User: The target is a DUF2795 domain-containing protein from Halosimplex: MELELAELGEYLEQFDYPTERDELAAACGGVELRLAEGERNLGDLLAGAHTDRFDSADDAYTAVQNDLPREAVGEPYQSEGEGD
The starting binder is a nanobody: QVQLQESGGGLVQAGGSLRLSCAASGSISTPFDTGWYRQAPGKQRELVAAIFIKGKTLYANSVKGRFTISRDNAANTVYLQMNSLKPEDTAVYYCNVGVLDPSGYQDDYWGQGTQVTVSS

Predicted starting complex, target first:
Amino acid sequence: MELELAELGEYLEQFDYPTERDELAAACGGVELRLAEGERNLGDLLAGAHTDRFDSADDAYTAVQNDLPREAVGEPYQSEGEGD
Amino acid sequence: QVQLQESGGGLVQAGGSLRLSCAASGSISTPFDTGWYRQAPGKQRELVAAIFIKGKTLYANSVKGRFTISRDNAANTVYLQMNSLKPEDTAVYYCNVGVLDPSGYQDDYWGQGTQVTVSS
């Protein structure tokens, strides 16, 4: 599955939280994020998080964004992931 | 392990309808993510519609209200009903399926694509 950052929030909401980092990373191994400068695997980004669990979809989303270089996301876009 | 067969593409006049089908065969387990993507010549492949593992749907803004994605889990088949077609909908349409294996890892599968051509 290929998603943009605007779609990532809704995708992460489908999982049950709290969840362990490595479990979510495995479940997202087939997901590529299309960014301004290329694609990044969502599972890899989650596995690189600084915490070993996520307590919510927003927690996981923030962890993904923290692992991205600023230029990779194009326009700065934070916290607007309310399913529109 | 999983094979995807798309069907239902073709040539249609603007304002017309098509229904795409994607039959999955092989070792497919539930739940699975599924989606339809499209790629026009010279453009990047884009998400058209998706059904996530737990059944939530997502549509590209350009197709909301015109396209409907559905999934028949018993037949392992995904559908895209395309109504009110426009020339800008002309593309190759790809089916995508993400399947969790017994270890919890997601494997990703793509169909070969089916051409949809909308004439004005």
Where do they meet?

Expert: Every structure and outcome here is a computed prediction, with nothing measured experimentally. Numbering is sequential along each chain, not an antibody scheme.

The nanobody's framework meets target strand residues Met1, Glu2 and Arg34. CDR1 and CDR2 face a helical surface bearing Glu7, Glu10, Tyr11 and Gln14, while CDR3 covers the helix end and loop from Ala26 to Gly30. Each variant is compared with its parent, the best design so far.

User: What does D33N/T34A/F52E do?

Expert: Predicted affinity is much lower, with no reliable pose. In the parent, Asp33 hydrogen-bonds to target Tyr11, Thr34 grazes Met1, and Phe52 lies against Met1, Glu10, Tyr11 and Gln14. Replacing that ring with a carboxylate beside an acidic helix is one plausible cost.

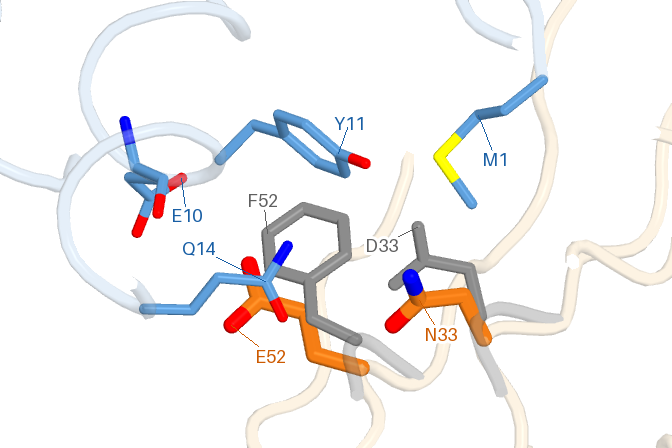
F52E and D33N overlaid on the parent's pose, with old side chains gray, new ones orange, and target Met1, Glu10, Tyr11 and Gln14 blue. In every panel, a dashed line is a polar contact in that particular model; the text follows the consensus of the predictions, so the two can differ.

User: And K56G/L58M?

Expert: This pair is expected to hurt. In CDR2, Lys56 forms salt bridges with target Glu10 and Glu13, and Leu58 touches Glu7. Glycine cannot keep those bridges, but without a dependable pose the cause is uncertain.

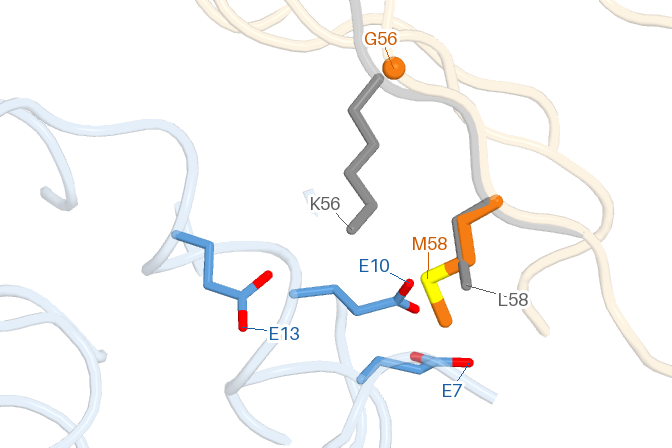
L58M and K56G on the parent's pose, near target Glu7, Glu10 and Glu13.

User: How about I28T/F52L/Q106R?

Expert: Predicted affinity is about the same, so the parent stays. Binder position 28 makes no lasting contact. Leu52 keeps target Tyr11 and Gln14 but loses Met1 and Glu10. Arg106 preserves the glutamine's hydrogen bonds to target Tyr11 and Ala26, drops the one to Ala27, and trades Gly30 for Val31.

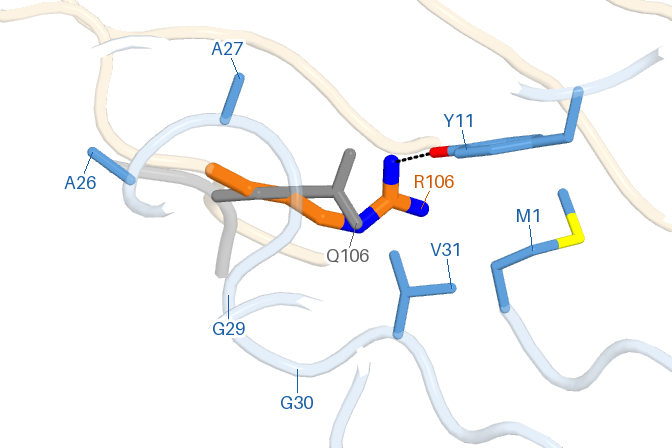
Q106R among target Tyr11, Ala26, Ala27 and Val31.

User: What about D33Y/F52I/L100T?

Expert: It is predicted to impair binding severely, and no clear pose emerges. The parent's Asp33 and Phe52 share target Met1 and Tyr11, while Leu100 touches Ala27. Reshaping both side chains at the shared patch may spoil the fit.

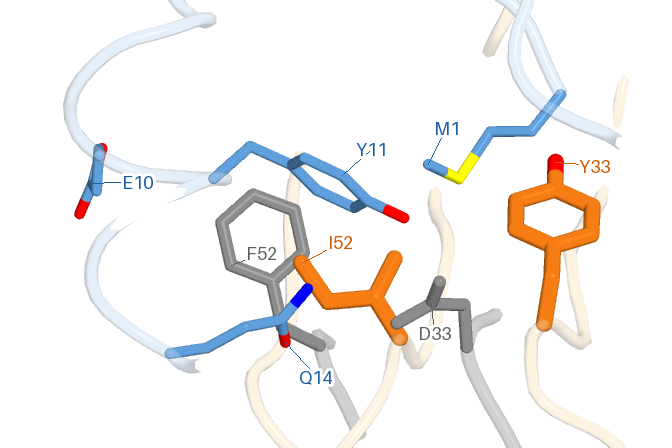
F52I and D33Y beside target Met1, Glu10, Tyr11 and Gln14.

User: And I53V/Y105M?

Expert: Predicted affinity is lower. The parent's Ile53 bonds to target Gln14 through its backbone, and Tyr105 rests on Ala26. Valine could keep a backbone bond, and the variant's placement is uncertain, so the contacts offer no clear explanation.

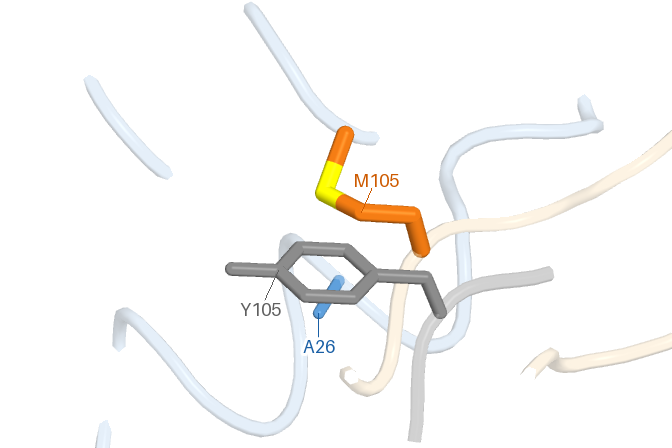
Y105M on the parent's pose, beside target Ala26.

User: What happens with D33H/D108S?

Expert: It is expected to hurt badly, leaving no trustworthy pose. Both aspartates meet target Met1, Asp33 by packing and Asp108 by a hydrogen bond to its backbone. The changes may loosen the hold on that end of the chain.

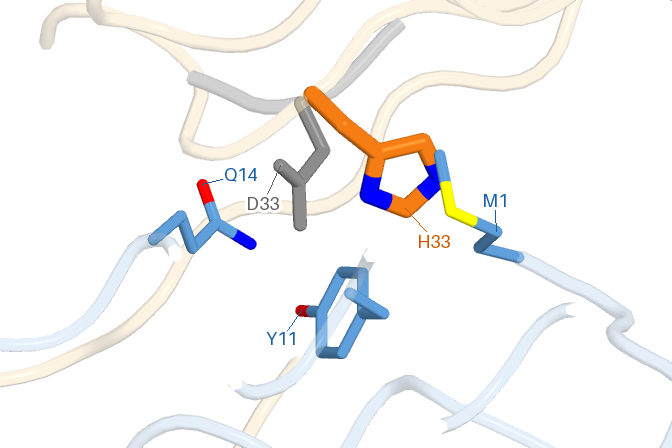
D33H on the parent's pose, near target Met1, Tyr11 and Gln14.

User: And K56Y/Y105W?

Expert: Predicted binding is essentially unchanged, and the parent is retained. Tyr56 gives up the lysine's salt bridges and leans on target Gln14. Trp105 spreads beyond target Ala26 to Ala25, Gly29 and Gly43, while binder Gln106 loses some packing. Gains and losses may cancel.

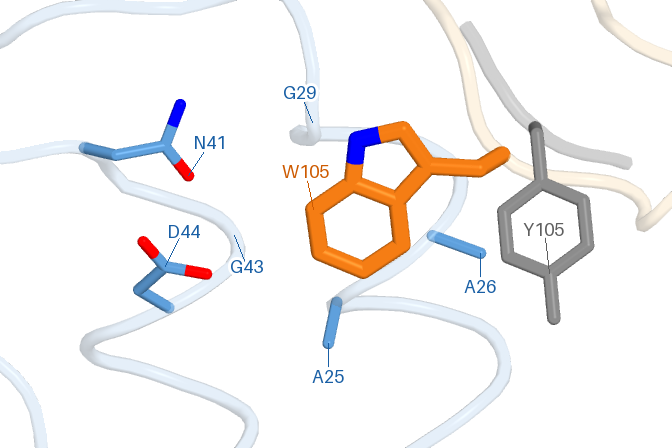
Y105W with target Ala25, Ala26, Gly29 and Gly43.

User: How does A50Y/N96Q/Y105D fare?

Expert: Predicted affinity is far lower, and the pose is unresolved. Binder Ala50 skims target Met1 and Asn96 bonds to its backbone, so larger residues may crowd it. Aspartate at 105 also offers target Ala26 less surface than tyrosine.

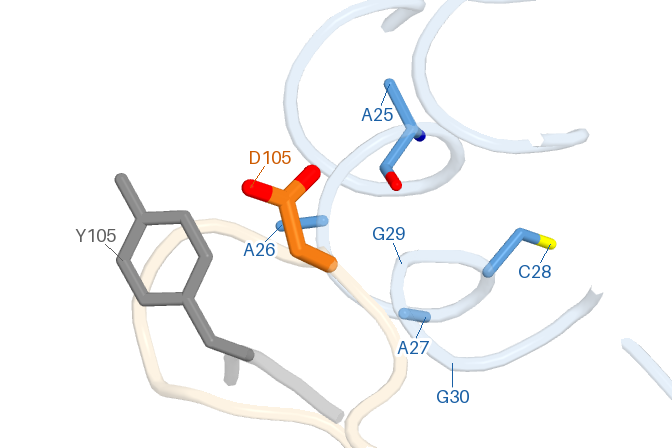
Y105D on the parent's pose, along target Ala25 to Gly30.

User: What about D33G/I53R/K56V?

Expert: This is predicted to impair binding greatly, with no credible pose. It removes the side chains that bond to target Tyr11, Glu10 and Glu13, and adds a long arginine near Gln14. Their effects cannot be separated.

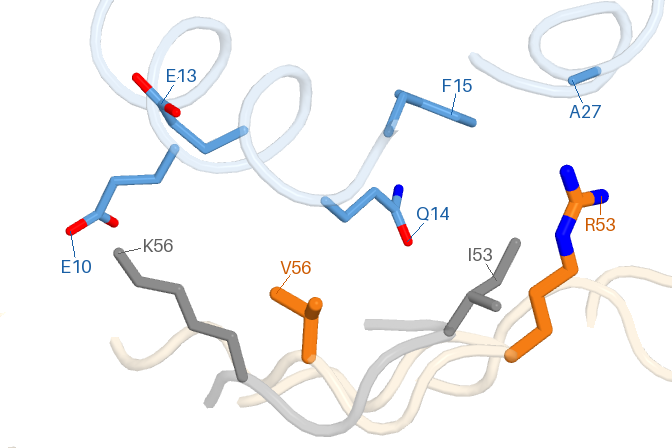
K56V and I53R near target Glu10, Glu13, Gln14 and Phe15.

User: And K54R/L58G/D108Y?

Expert: Predicted affinity drops sharply, and the binder cannot be placed reliably. Arginine could preserve Lys54's salt bridge to target Asp16, but Gly58 has no side chain for Glu7, and bulky Tyr108 may not fit where aspartate bonds to Met1.

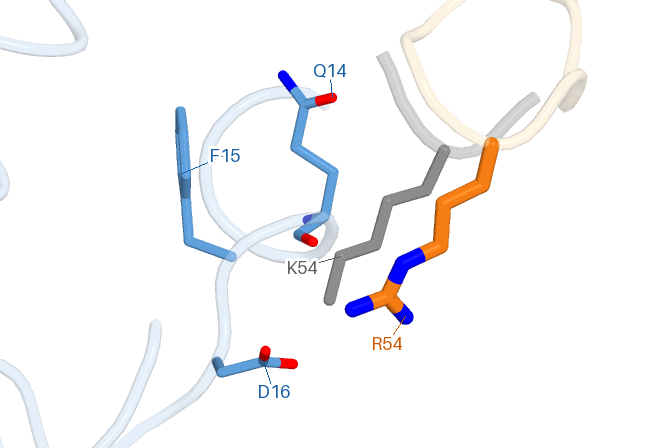
K54R on the parent's pose, beside target Gln14, Phe15 and Asp16.

User: What does F52L/I53D/K56G do?

Expert: It is expected to hurt considerably. No firm pose results, but shrinking Phe52 could reduce packing on the target helix. Adding aspartate while removing lysine also makes CDR2 more negative near target Glu10, Glu13 and Asp16.

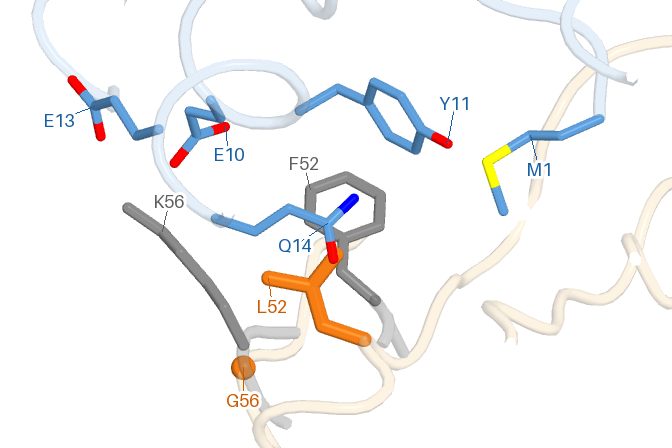
F52L and K56G on the parent's pose, near target Glu10, Tyr11, Glu13 and Gln14.

User: How about L58M/Q106R?

Expert: Predicted affinity is much higher, and this becomes the parent. Where Leu58 touches only target Glu7, the longer, flexible methionine also reaches Glu10 and Tyr11. Arg106 keeps the backbone bond to target Ala26, exchanges the hydrogen bonds to Tyr11 and Ala27 for one to Gly29's backbone, and meets Val31.

Broader coverage of helix and loop may outweigh the losses, which include Phe52's contact with target Met1. Each change appears earlier, in other company, without a gain, so neither earns the credit alone.

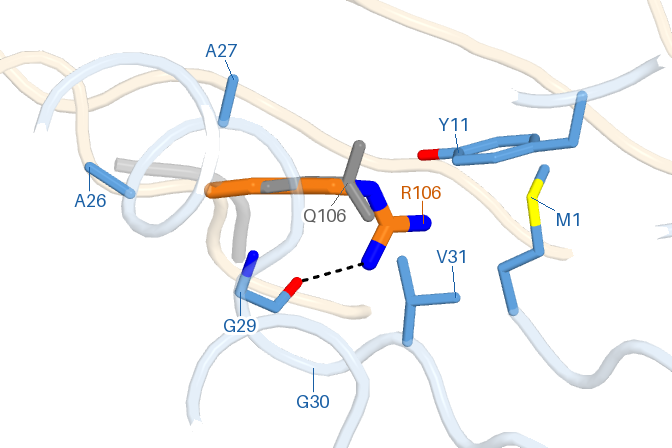
Q106R beside target Ala26, Ala27, Gly29 and Val31.

User: And I28S/K56G/V99F?

Expert: It is predicted to improve binding and is carried forward. Binder positions 28 and 99 have no stable contact before or after. Lys56, which in this parent pairs with target Glu13 and touches Gln14, becomes a glycine that only brushes Gln14. Arg106 swaps its bond to target Gly29 for one to Tyr11. These contacts do not explain the gain, but the salt bridge appears dispensable here.

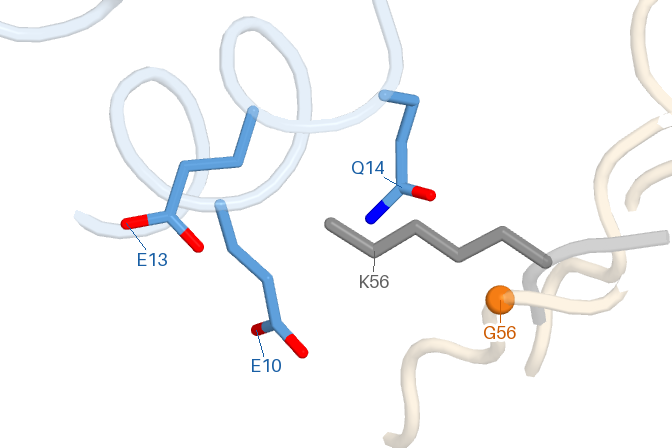
K56G near target Glu10, Glu13 and Gln14.

User: What about T30P/T34A/Y105R?

Expert: These changes are expected to help, giving a new parent. Positions 30 and 34 hold no steady contact, and Arg105 rests on target Ala26 as tyrosine does. Binder Phe32 gains contact with Ala27, Lys54 settles against Asp16, and Arg106 regains its Gly29 bond. Meanwhile, Asp33 loses its bond to target Tyr11, and Leu100 and Gly104 loosen from Ala27. The benefit may be indirect, perhaps through proline stiffening CDR1 or arginine complementing an acidic target.

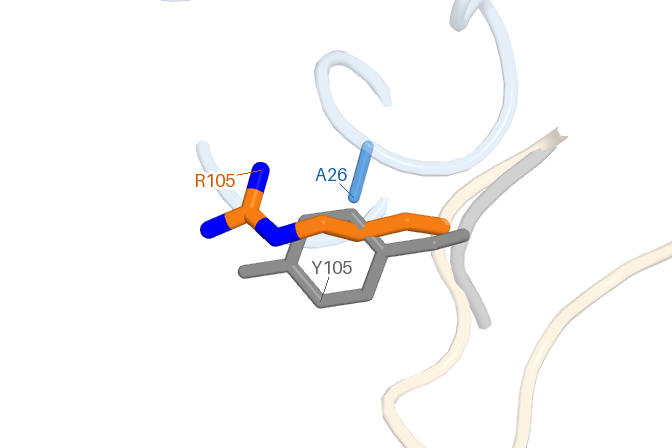
Y105R beside target Ala26.

User: How does P30T/F52L/M58L fare?

Expert: Predicted affinity is far lower, with no settled pose. Besides removing the proline, it shortens the reach of Phe52 and Met58, which both lie against target Tyr11.

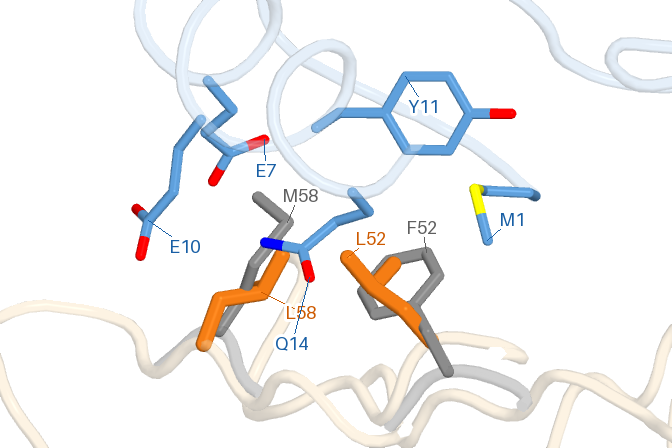
M58L and F52L on the parent's pose, near target Glu7, Glu10, Tyr11 and Gln14.

User: And F52L/G56K/M58L?

Expert: It is predicted to impair binding strongly. Leu52 still meets target Tyr11 and Gln14, but Leu58 keeps only Glu10, losing Glu7 and Tyr11. Lys56 forms salt bridges with target Glu10 and Glu13, yet they do not rescue the variant.

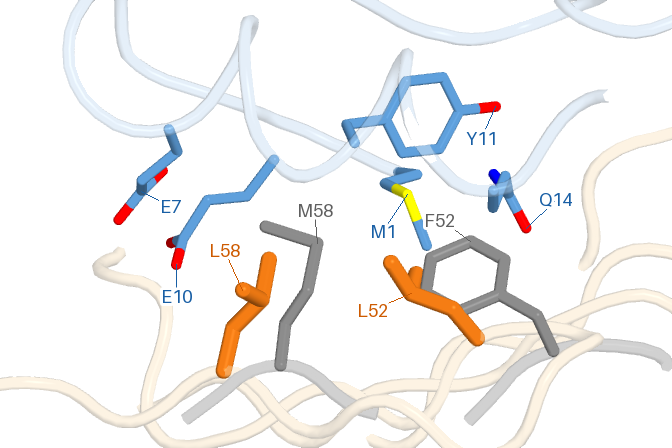
F52L and M58L with target Glu7, Glu10, Tyr11 and Gln14.

User: What about S28T/F52L/M58L?

Expert: Predicted affinity is again much lower. Position 28 stays out of contact, Leu52 touches target Glu10, Tyr11 and Gln14, and Leu58 reaches Glu7 and Glu10 but misses Tyr11. Every variant combining F52L with M58L suffers, which implicates that pair, possibly through poorer packing around Tyr11.

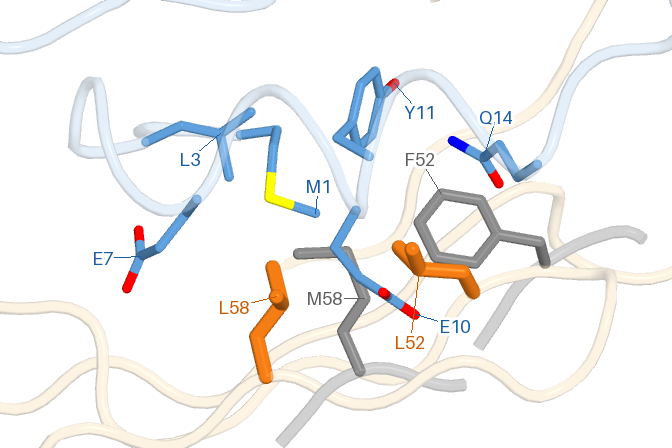
M58L and F52L beside target Glu7, Glu10, Tyr11 and Gln14.

User: And D33K/F52S/G104Y?

Expert: This is expected to hurt greatly, and yields no convincing pose. It reverses a charge beside target Met1, strips the ring from Tyr11 and Gln14, and adds bulk where glycine skims Ala26 and Ala27. Any of these could contribute.

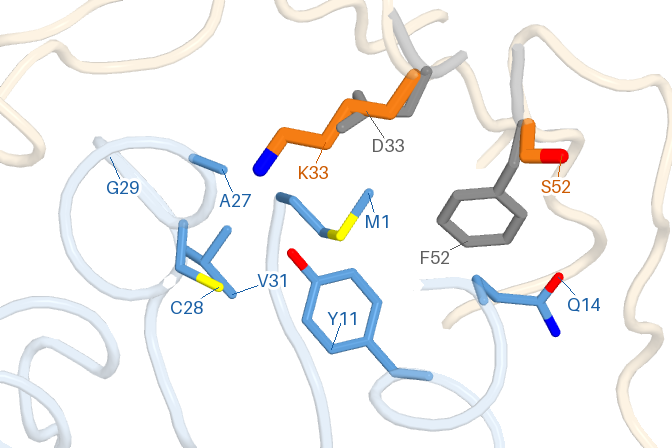
D33K and F52S on the parent's pose, near target Met1, Tyr11 and Gln14.

User: What does K54F/R106F/D108I do?

Expert: Predicted affinity is far lower, and the pose shifts. Phe54 meets target Phe15 in place of the Asp16 salt bridge. Phe106 touches target Gly29 and Gly30 without arginine's hydrogen bonds, and Ile108 leaves Met1 and Gly30 for Glu32. Hydrophobic contact seems a poor substitute for these directional interactions.

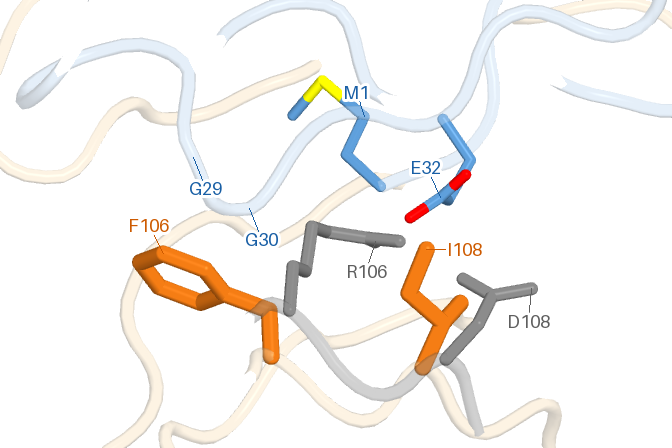
R106F and D108I, with the parent overlaid on the new pose, near target Met1, Gly29, Gly30 and Glu32.

User: Which design is best overall?

Expert: The one carrying I28S/T30P/T34A/K56G/L58M/V99F/Y105R/Q106R, with a confidently modelled interface and much higher predicted affinity than the start: QVQLQESGGGLVQAGGSLRLSCAASGSSSPPFDAGWYRQAPGKQRELVAAIFIKGGTMYANSVKGRFTISRDNAANTVYLQMNSLKPEDTAVYYCNVGFLDPSGRRDDYWGQGTQVTVSS

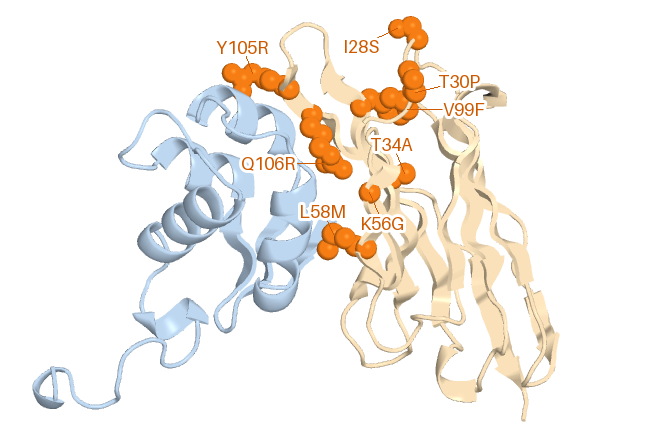
The final complex, with the target pale blue, the binder pale orange and the changed side chains as orange spheres.

User: What does this target want from a binder?

Expert: The predictions favor aromatic Phe52 and long, flexible Met58 together around target Tyr11. They also favor positive Lys54 opposite target Asp16, and Arg106 stretching along Ala26 to Val31 with hydrogen bonds to the backbone. Around target Met1, the best design retains small polar Asp33, Asn96 and Asp108 and aromatic Tyr37 and Trp110, while Arg45 pairs with target Glu2. Binder position 105 accepts several large side chains, and 56 can do without its salt bridges in the improved design.

The predictions disfavor leucine at both 52 and 58 in that design, added acids in CDR2, replacement of Asp33, and hydrophobic swaps across 54, 106 and 108. Because every variant combines changes, these preferences for single positions remain inferences.